# Nanobody substitutions against acylphosphatase

The nanobody (VHH) described here covered a patch of acylphosphatase where a helix lies alongside the edge of a beta sheet. Aliphatic side chains made up much of this surface, with charged residues among and around them.

Target sequence: MKTLLVRISGKVQGVWYRGWTVETAKGLGLAGWVRNRADGTVEALFHGPEAAVEAMLIACRGGPPSARVDDLRVTPVAAPDQPGFSQKPSL

Starting nanobody sequence: QWQLVESGGGLVQAGGSLRLSCTASGFPVSRQSMGWYRQTAGNEREWVAFITSDGYTGYADSVKGRFTISRDNAKNTVYLQMNSLKPEDTAVYYCAALDSDLYYLSWGQGTPVTVSS

Folding the sequences together gives this model.
């Protein structure tokens, strides 16, 4: 099991990035969350089997068709307290 | 030093097929999660497919049912079989490998695919 906090930069807000992230993460069986940040980035936490988390990173580098992903910043963190994958309020 | 070399691109008519190859050196493809991406002029790279080290695969909606990613560990090569090609599939196709220690992608130089009507 692996838990990663990911900060996603680029044209990633207003392009359905969060909705796409929820659908993709659920398809991979991941726990965690996604939210917008006030600086224009998207922040996500992915928890699950190492291969599934790595697959999610590969998908996130592309994003949904309308997005432009410039960078992913990845930090290992503690596992989430809750099962499932959801959107969180923007910060 | 990780290197990825794509091949198999070219000109094909709509409805046709191509198989792209990505041969790795410096690491075994059996131990890395890998992906295919594509890029049209003036746009960012779009994710196409992934394959995990344990063989789980996934695809972008635009290619599901038409493209298949696979791996030959003995040849240290990842493939993208592209069937029922459309003009919209015209792009430069890139192979990438995830460095799980550093959490960044290593890229190949790309192989161009042109699908004519």
């Amino acid at each position: 099991m692996k838990t990663l906090l990911v900060r996603i930069s680029g044209k990633v807000q207003g392009v359905w990035y969060r909705g796409w992230t929820v659908e993709t993460a659920k398809g991979l069986g991941l726990a965690g969350w996604v939210r917008n940040r006030a600086d224009g980035t998207v922040e996500a936490l992915f928890h699950g089997p190492e291969a599934a988390v790595e697959a999610m990173l590969i998908a996130c580098r592309g994003g949904p068709p309308s997005a432009r992903v410039d960078d992913l910043r990845v930090t290992p963190v503690a596992a989430p307290d809750q099962p499932g994958f959801s959107q969180k309020p923007s910060l | 030093q990780w290197q990825l070399v794509e091949s198999g691109g070219g000109l094909v008519q709509a409805g046709g097929s191509l198989r792209l190859s990505c041969t790795a050196s410096g690491f075994p493809v059996s131990r890395q999660s890998m992906g295919w991406y594509r890029q049209t002029a003036g746009n960012e790279r779009e994710w196409v497919a992934f394959i995990t080290s344990d063989g789980y695969t996934g695809y972008a909606d635009s290619v599901k049912g038409r493209f298949t990613i696979s791996r030959d560990n003995a040849k240290n090569t990842v493939y993208l079989q592209m069937n029922s090609l459309k003009p919209e599939d015209t792009a430069v196709y890139y192979c990438a490998a995830l460095d799980s220690d550093l959490y960044y992608l290593s890229w190949g130089q790309g192989t161009p695919v042109t699908v004519s009507s």

All structures and outcomes were computed, so a prediction, not an assay, decided each call. Each design was compared with the best one up to that point, called the parent sequence. Numbering is sequential along each chain and follows no antibody scheme. Residues belong to the binder unless marked as the target's.

## Design 1: F50->I

F50 in CDR2 rested against target L28, A55 and I58. With isoleucine in its place, binding to the target was predicted to be compromised. The variant could not be placed reliably on the target. A smaller, branched side chain probably could not span the hydrophobic patch that the ring had covered.

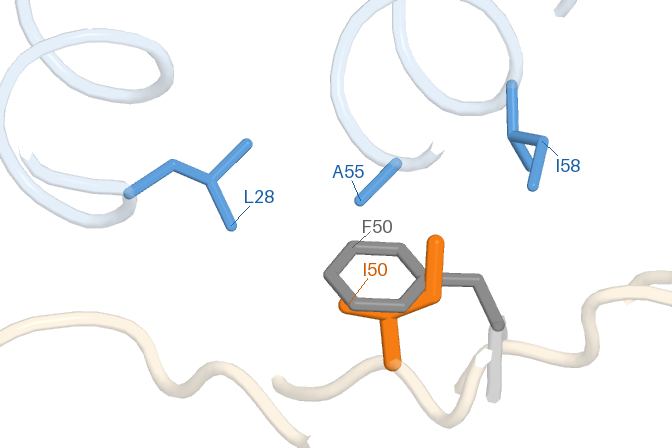
F50->I, with the old side chain in gray, the new one in orange and target L28, A55 and I58 in blue. Dashes in these pictures mark polar contacts in a single prediction; the description keeps to bonds found in a majority of the models.

## Design 2: S100->G

S100 in CDR3 only grazed target K2, E50 and E54. With glycine, the predicted direction for binding was downward. No dependable pose emerged. Such faint contacts did not explain the loss, although glycine may have made the loop too flexible.

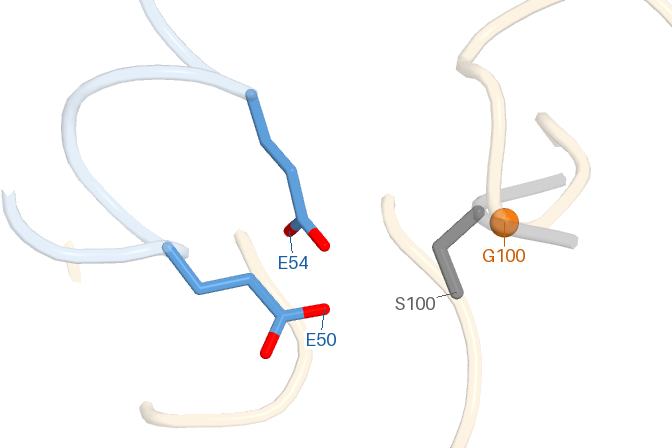
S100->G with target E50 and E54.

## Design 3: Y56->L

Y56 in CDR2 hydrogen-bonded to the backbone of target G27 and leaned on target L28. Leucine was evaluated here, and the computed call was strongly favorable. L56 lacked the hydrogen bond and merely brushed target L28, so added contact did not account for the gain. Leucine may have let the rest of the binder seat better than the bulky ring had. Y56->L was carried forward.

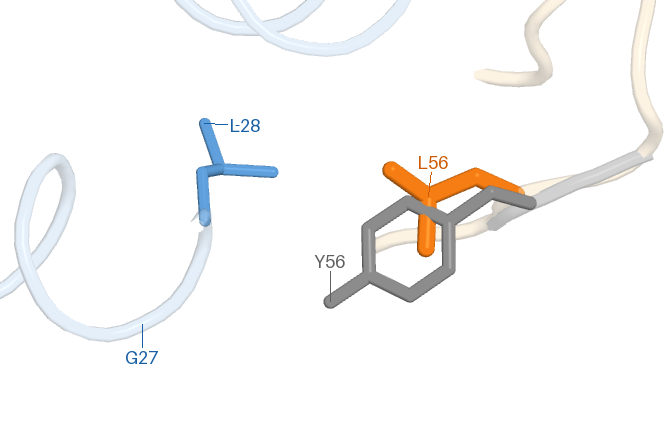
Y56->L with target G27 and L28.

## Design 4: Y103->L

Y103 in CDR3 formed a hydrogen bond with target K2 and lay against target L4, L57 and V74. Leucine at this position yielded a much looser predicted binder. Its placement on the target was uncertain. Leucine kept the hydrophobic character but lacked both the flat ring and the hydroxyl, and either absence could have mattered.

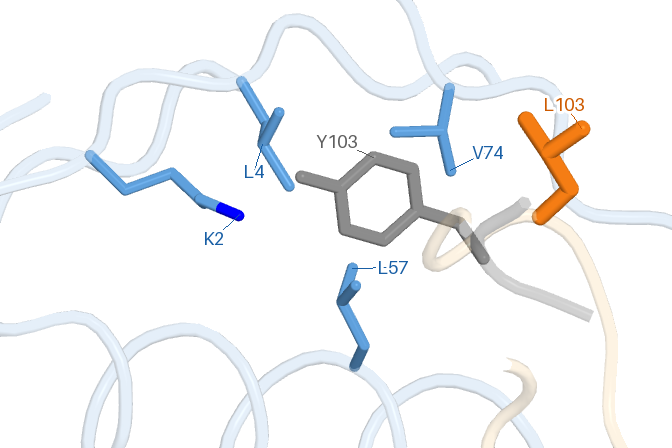
Y103->L with target K2, L4, L57 and V74.

## Design 5: Y103->F

This substitution removed only the hydroxyl from Y103, the residue linking target K2 with target L4, L57 and V74. For predicted binding, it was very harmful. F103 still met target L4 and V74 but no longer K2 or L57, and binder W47 lost its contact with target I58. A ring alone was apparently insufficient, which suggested that the hydrogen bond helped hold the tyrosine in position.

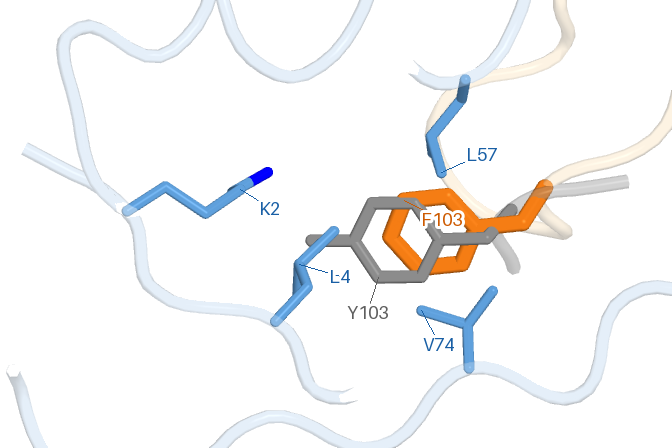
Y103->F with target K2, L4, L57 and V74.

## Design 6: Y104->T

Y104 in CDR3 had no consistent contact with the target. Changing it to threonine improved predicted affinity. T104 made no lasting contact either, so the interface offered no direct explanation. A small, beta-branched residue may have favored a loop shape that suited its neighbors. Y104->T joined Y56->L in the parent sequence.

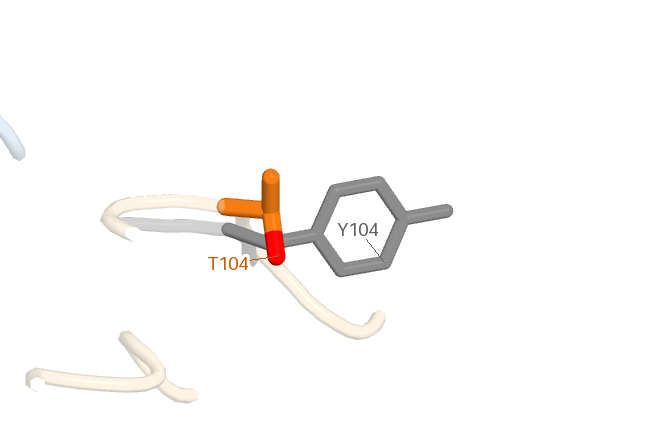
Y104->T, with no target residue close enough to be drawn.

## Design 7: S33->W

S33 in CDR1 hydrogen-bonded to E54 on the target helix. With tryptophan there, binding was expected to be severely compromised. The complex had no trustworthy pose. The indole was probably far too large for the space between CDR1 and the helix.

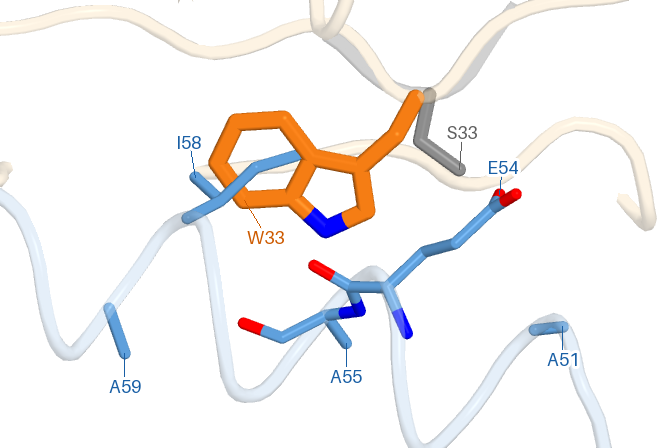
S33->W, laid onto the parent's pose, with target A51, E54, A55, I58 and A59.

## Design 8: L98->V

L98 in CDR3 sat against target E54, L57 and I58. With valine, predicted binding moved sharply downward. No clear binding arrangement was found. Valine is one carbon shorter and branches next to the backbone, so it may have fallen short of the helix surface that leucine reached.

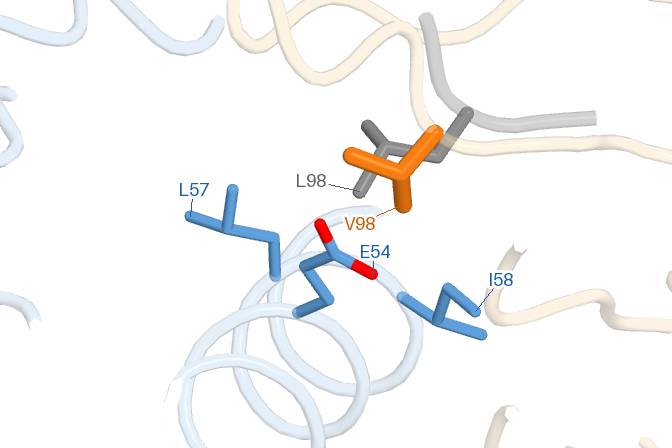
L98->V with target E54, L57 and I58.

## Design 9: S53->D

S53 in CDR2 made no persistent contact with the target. When aspartate was evaluated, the computed call was strongly unfavorable. The variant had no reliable pose, and there was no lost serine contact to blame. One possibility was repulsion between the new carboxylate and nearby target E54.

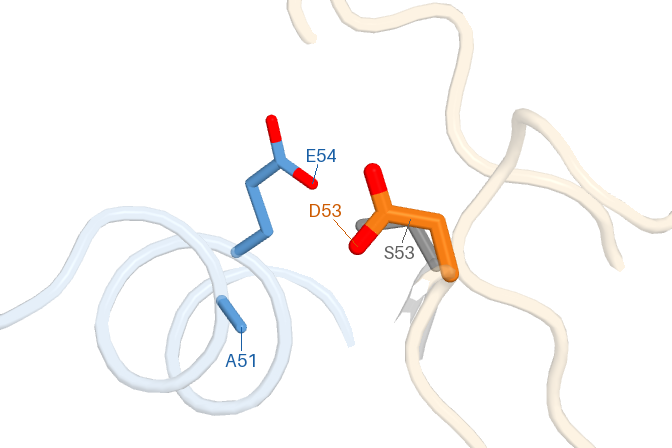
S53->D with target A51 and E54.

## Design 10: S33->D

This substitution put a carboxylate in place of the S33 hydroxyl, the hydrogen-bond partner of target E54. It yielded a far looser binder in the prediction. The nanobody did not settle into a convincing position. An aspartate side chain normally cannot donate a hydrogen bond to glutamate, and the two negative charges probably repelled each other.

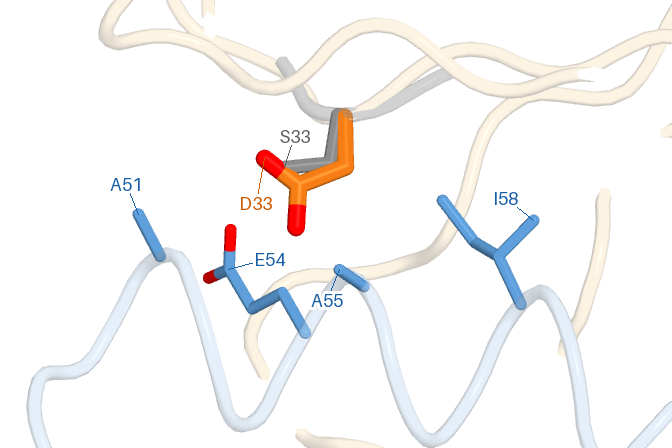
S33->D, laid onto the parent's pose, with target A51, E54, A55 and I58.

## Design 11: L98->K

Lysine replaced the leucine that touched target E54, L57 and I58. For modelled binding, the substitution was highly detrimental. No pose was firm enough to show new contacts. Lysine could in principle pair with target E54, but burying its charge beside target L57 and I58 probably cost more than such a pair could return.

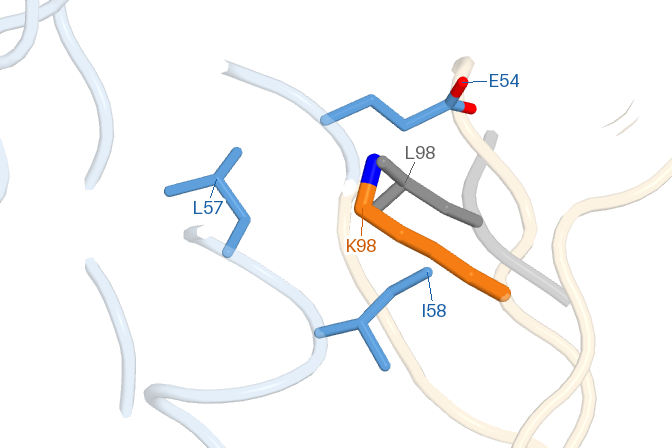
L98->K with target E54, L57 and I58.

## Design 12: G35->Y

G35 in CDR1 was only just in contact with target I58. Tyrosine at this position greatly weakened predicted affinity. The bound arrangement was left unresolved. Having no side chain, glycine probably left room for target I58 to nestle among the surrounding binder residues, and a ring would have filled that space.

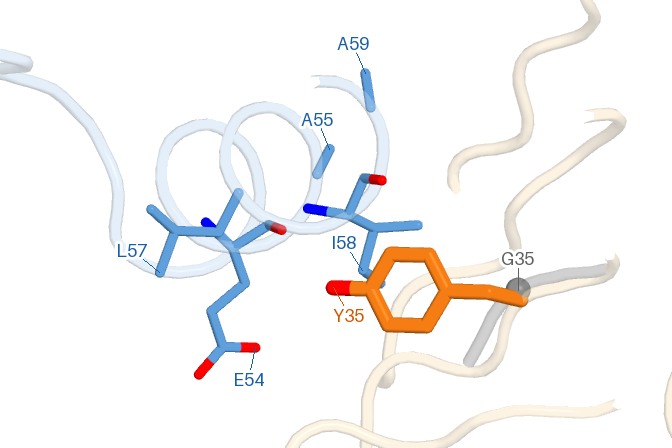
G35->Y, laid onto the parent's pose, with target E54, A55, L57, I58 and A59.

## Design 13: S33->H

Histidine, another potential hydrogen-bond donor, replaced the serine bonded to target E54. Binding was predicted to suffer badly. H33 kept a hydrogen bond to target E54 and pressed against target A51 and E54, while binder S100 gained its own bond to that glutamate. However, binder T52 lost contact with target A55, binder L98 lost target L57, and binder D61 came close to the like-charged target E23. The larger side chain seemed to have shifted the binder, at a cost the hydrogen bonds did not offset.

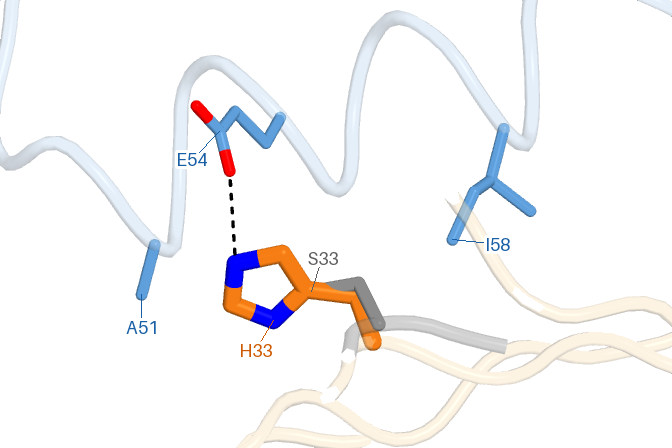
S33->H with target A51, E54 and I58.

## Design 14: S33->T

Threonine kept the hydroxyl through which S33 bonded to target E54 and added a methyl group. The predicted direction for binding was downward. T33 retained the hydrogen bond and touched target E54 and I58, and binder S100 also bonded to target E54. Contacts were lost between binder T52 and target A55 and between binder L98 and target I58. Even one extra methyl appeared to crowd this site.

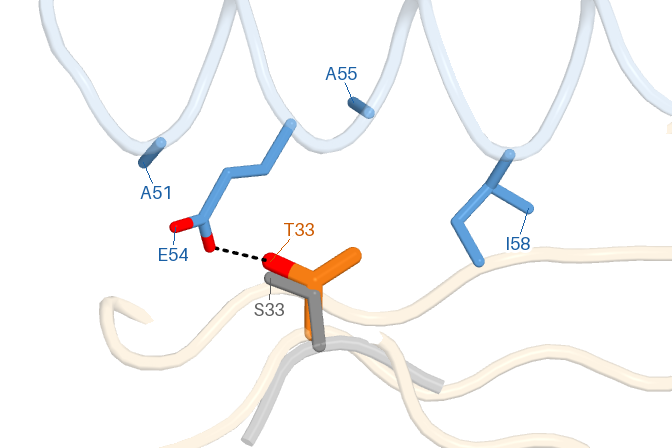
S33->T with target A51, E54, A55 and I58.

## Design 15: L98->W

Tryptophan was evaluated in place of L98, which lay against target E54, L57 and I58. The computed call was strongly unfavorable. W98 met the same target residues, but binder Y103 lost its hydrogen bond to target K2 and its contact with target L57, and picked up target P76. The indole probably pushed the tyrosine out of its preferred position.

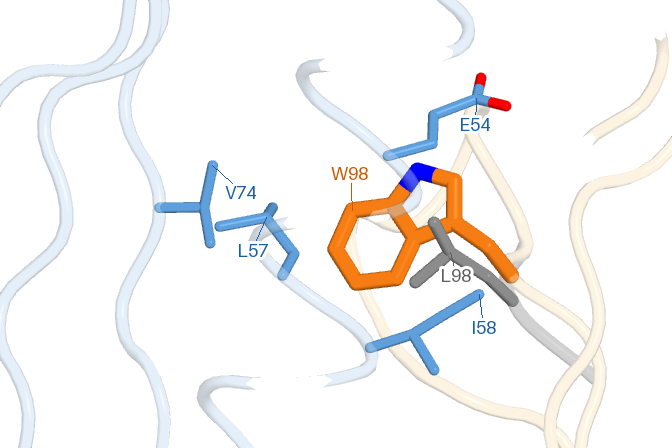
L98->W with target E54, L57, I58 and V74.

## Design 16: Y103->H

A smaller polar ring replaced the tyrosine that bonded to target K2 and covered target L4, L57 and V74. The result was a much looser predicted binder. H103 kept only target V74 from that set and made a backbone hydrogen bond to target R61. Elsewhere, binder L56 met target A52, binder L102 met target E54, and binder W107 came away from target R61. These scattered changes suggested that the interface rearranged when histidine could not supply the tyrosine's reach.

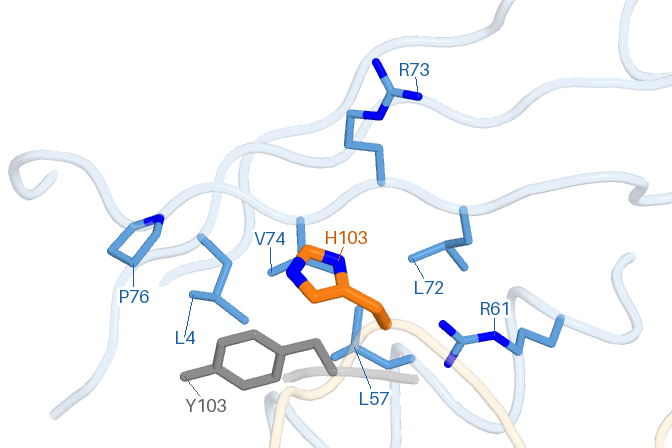
Y103->H with target L4, L57, R61, L72, R73, V74 and P76.

## Design 17: Y103->V

This substitution put a short aliphatic side chain where Y103 had reached target K2, L4, L57 and V74. For predicted binding, it was very harmful. No credible pose was obtained. Valine had no hydroxyl to offer the target lysine and was probably too short to cover the hydrophobic residues beside it.

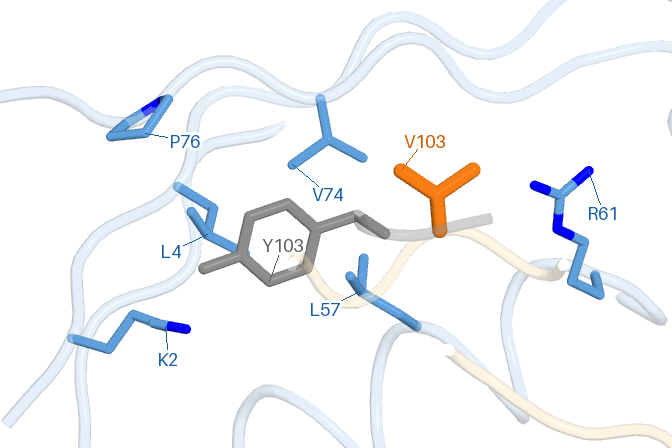
Y103->V with target K2, L4, L57, R61, V74 and P76.

## Design 18: L56->I

L56 in CDR2 made only glancing contact with target L28. Its isomer isoleucine weakened predicted affinity. I56 had no sustained contact with the target, and binder T52 lost its contact with target A55. Since the two side chains are the same size, shape was the likely cause, with branching next to the backbone perhaps disturbing CDR2.

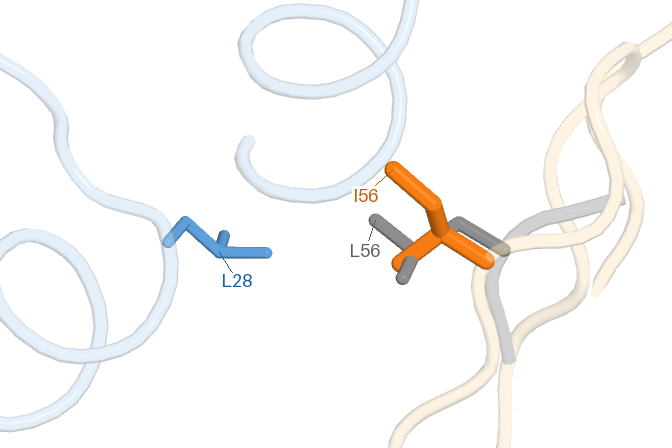
L56->I with target L28.

## Design 19: L105->F

L105 in CDR3 rested on target R61. With phenylalanine in its place, binding was predicted to improve. F105 kept target R61 and also reached target I58 and L72, although binder L98 gave up its contact with target I58. The broader ring probably bridged the helix and the adjacent strand, and an aromatic face is well suited to lying against arginine. L105->F was carried forward.

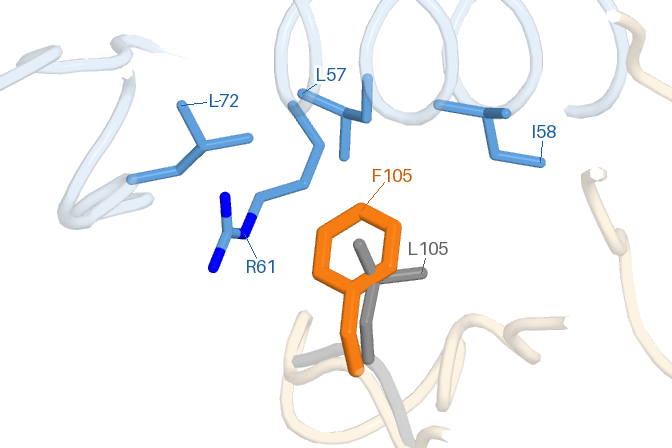
L105->F with target L57, I58, R61 and L72.

## Y56->L + Y104->T + L105->F

The best design overall was design 19, which carried Y56->L + Y104->T + L105->F. It ranked far above the starting sequence in predicted binding, and its interface was modelled with confidence.

Final sequence: QWQLVESGGGLVQAGGSLRLSCTASGFPVSRQSMGWYRQTAGNEREWVAFITSDGLTGYADSVKGRFTISRDNAKNTVYLQMNSLKPEDTAVYYCAALDSDLYTFSWGQGTPVTVSS

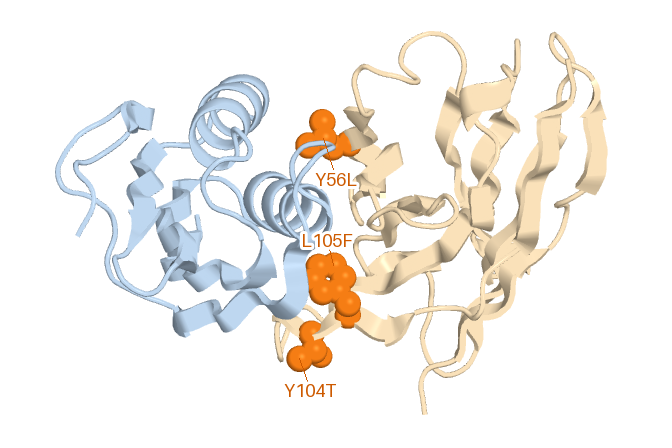
The final complex, with the target in pale blue, the binder in pale orange and the side chains that differ from the start as orange spheres.

## What the predictions favored on this surface

The predictions favored a largely hydrophobic binder face around the target helix, held by well-placed hydrogen bonds. W47, F50 and T52 together covered target L28, A51, A55, I58 and A59, and the ring at position 50 was preferred to isoleucine. Y37 bonded to the backbone of target I58, Y37 and W107 lay against target R61, and E44 met target A67 and R68. Of these binder residues, only F50 was varied.

Three positions were particularly selective. Position 33 favored serine, a very small, neutral donor to target E54. Position 98 favored leucine over shorter, bulkier or charged replacements. Position 103 favored tyrosine, with its ring on target L4, L57 and V74 and its hydroxyl at target K2, and even phenylalanine fell far short.

Predicted gains came from phenylalanine at 105, which extended the packing toward target L72, and from leucine at 56 and threonine at 104, where direct contact was slight or absent and the reasons remained uncertain. The changes to avoid were added bulk at 33, 35 or 98, negative charge at 33 or 53 near target E54, glycine at 100, isoleucine in place of leucine at 56, and loss of the tyrosine hydroxyl at 103.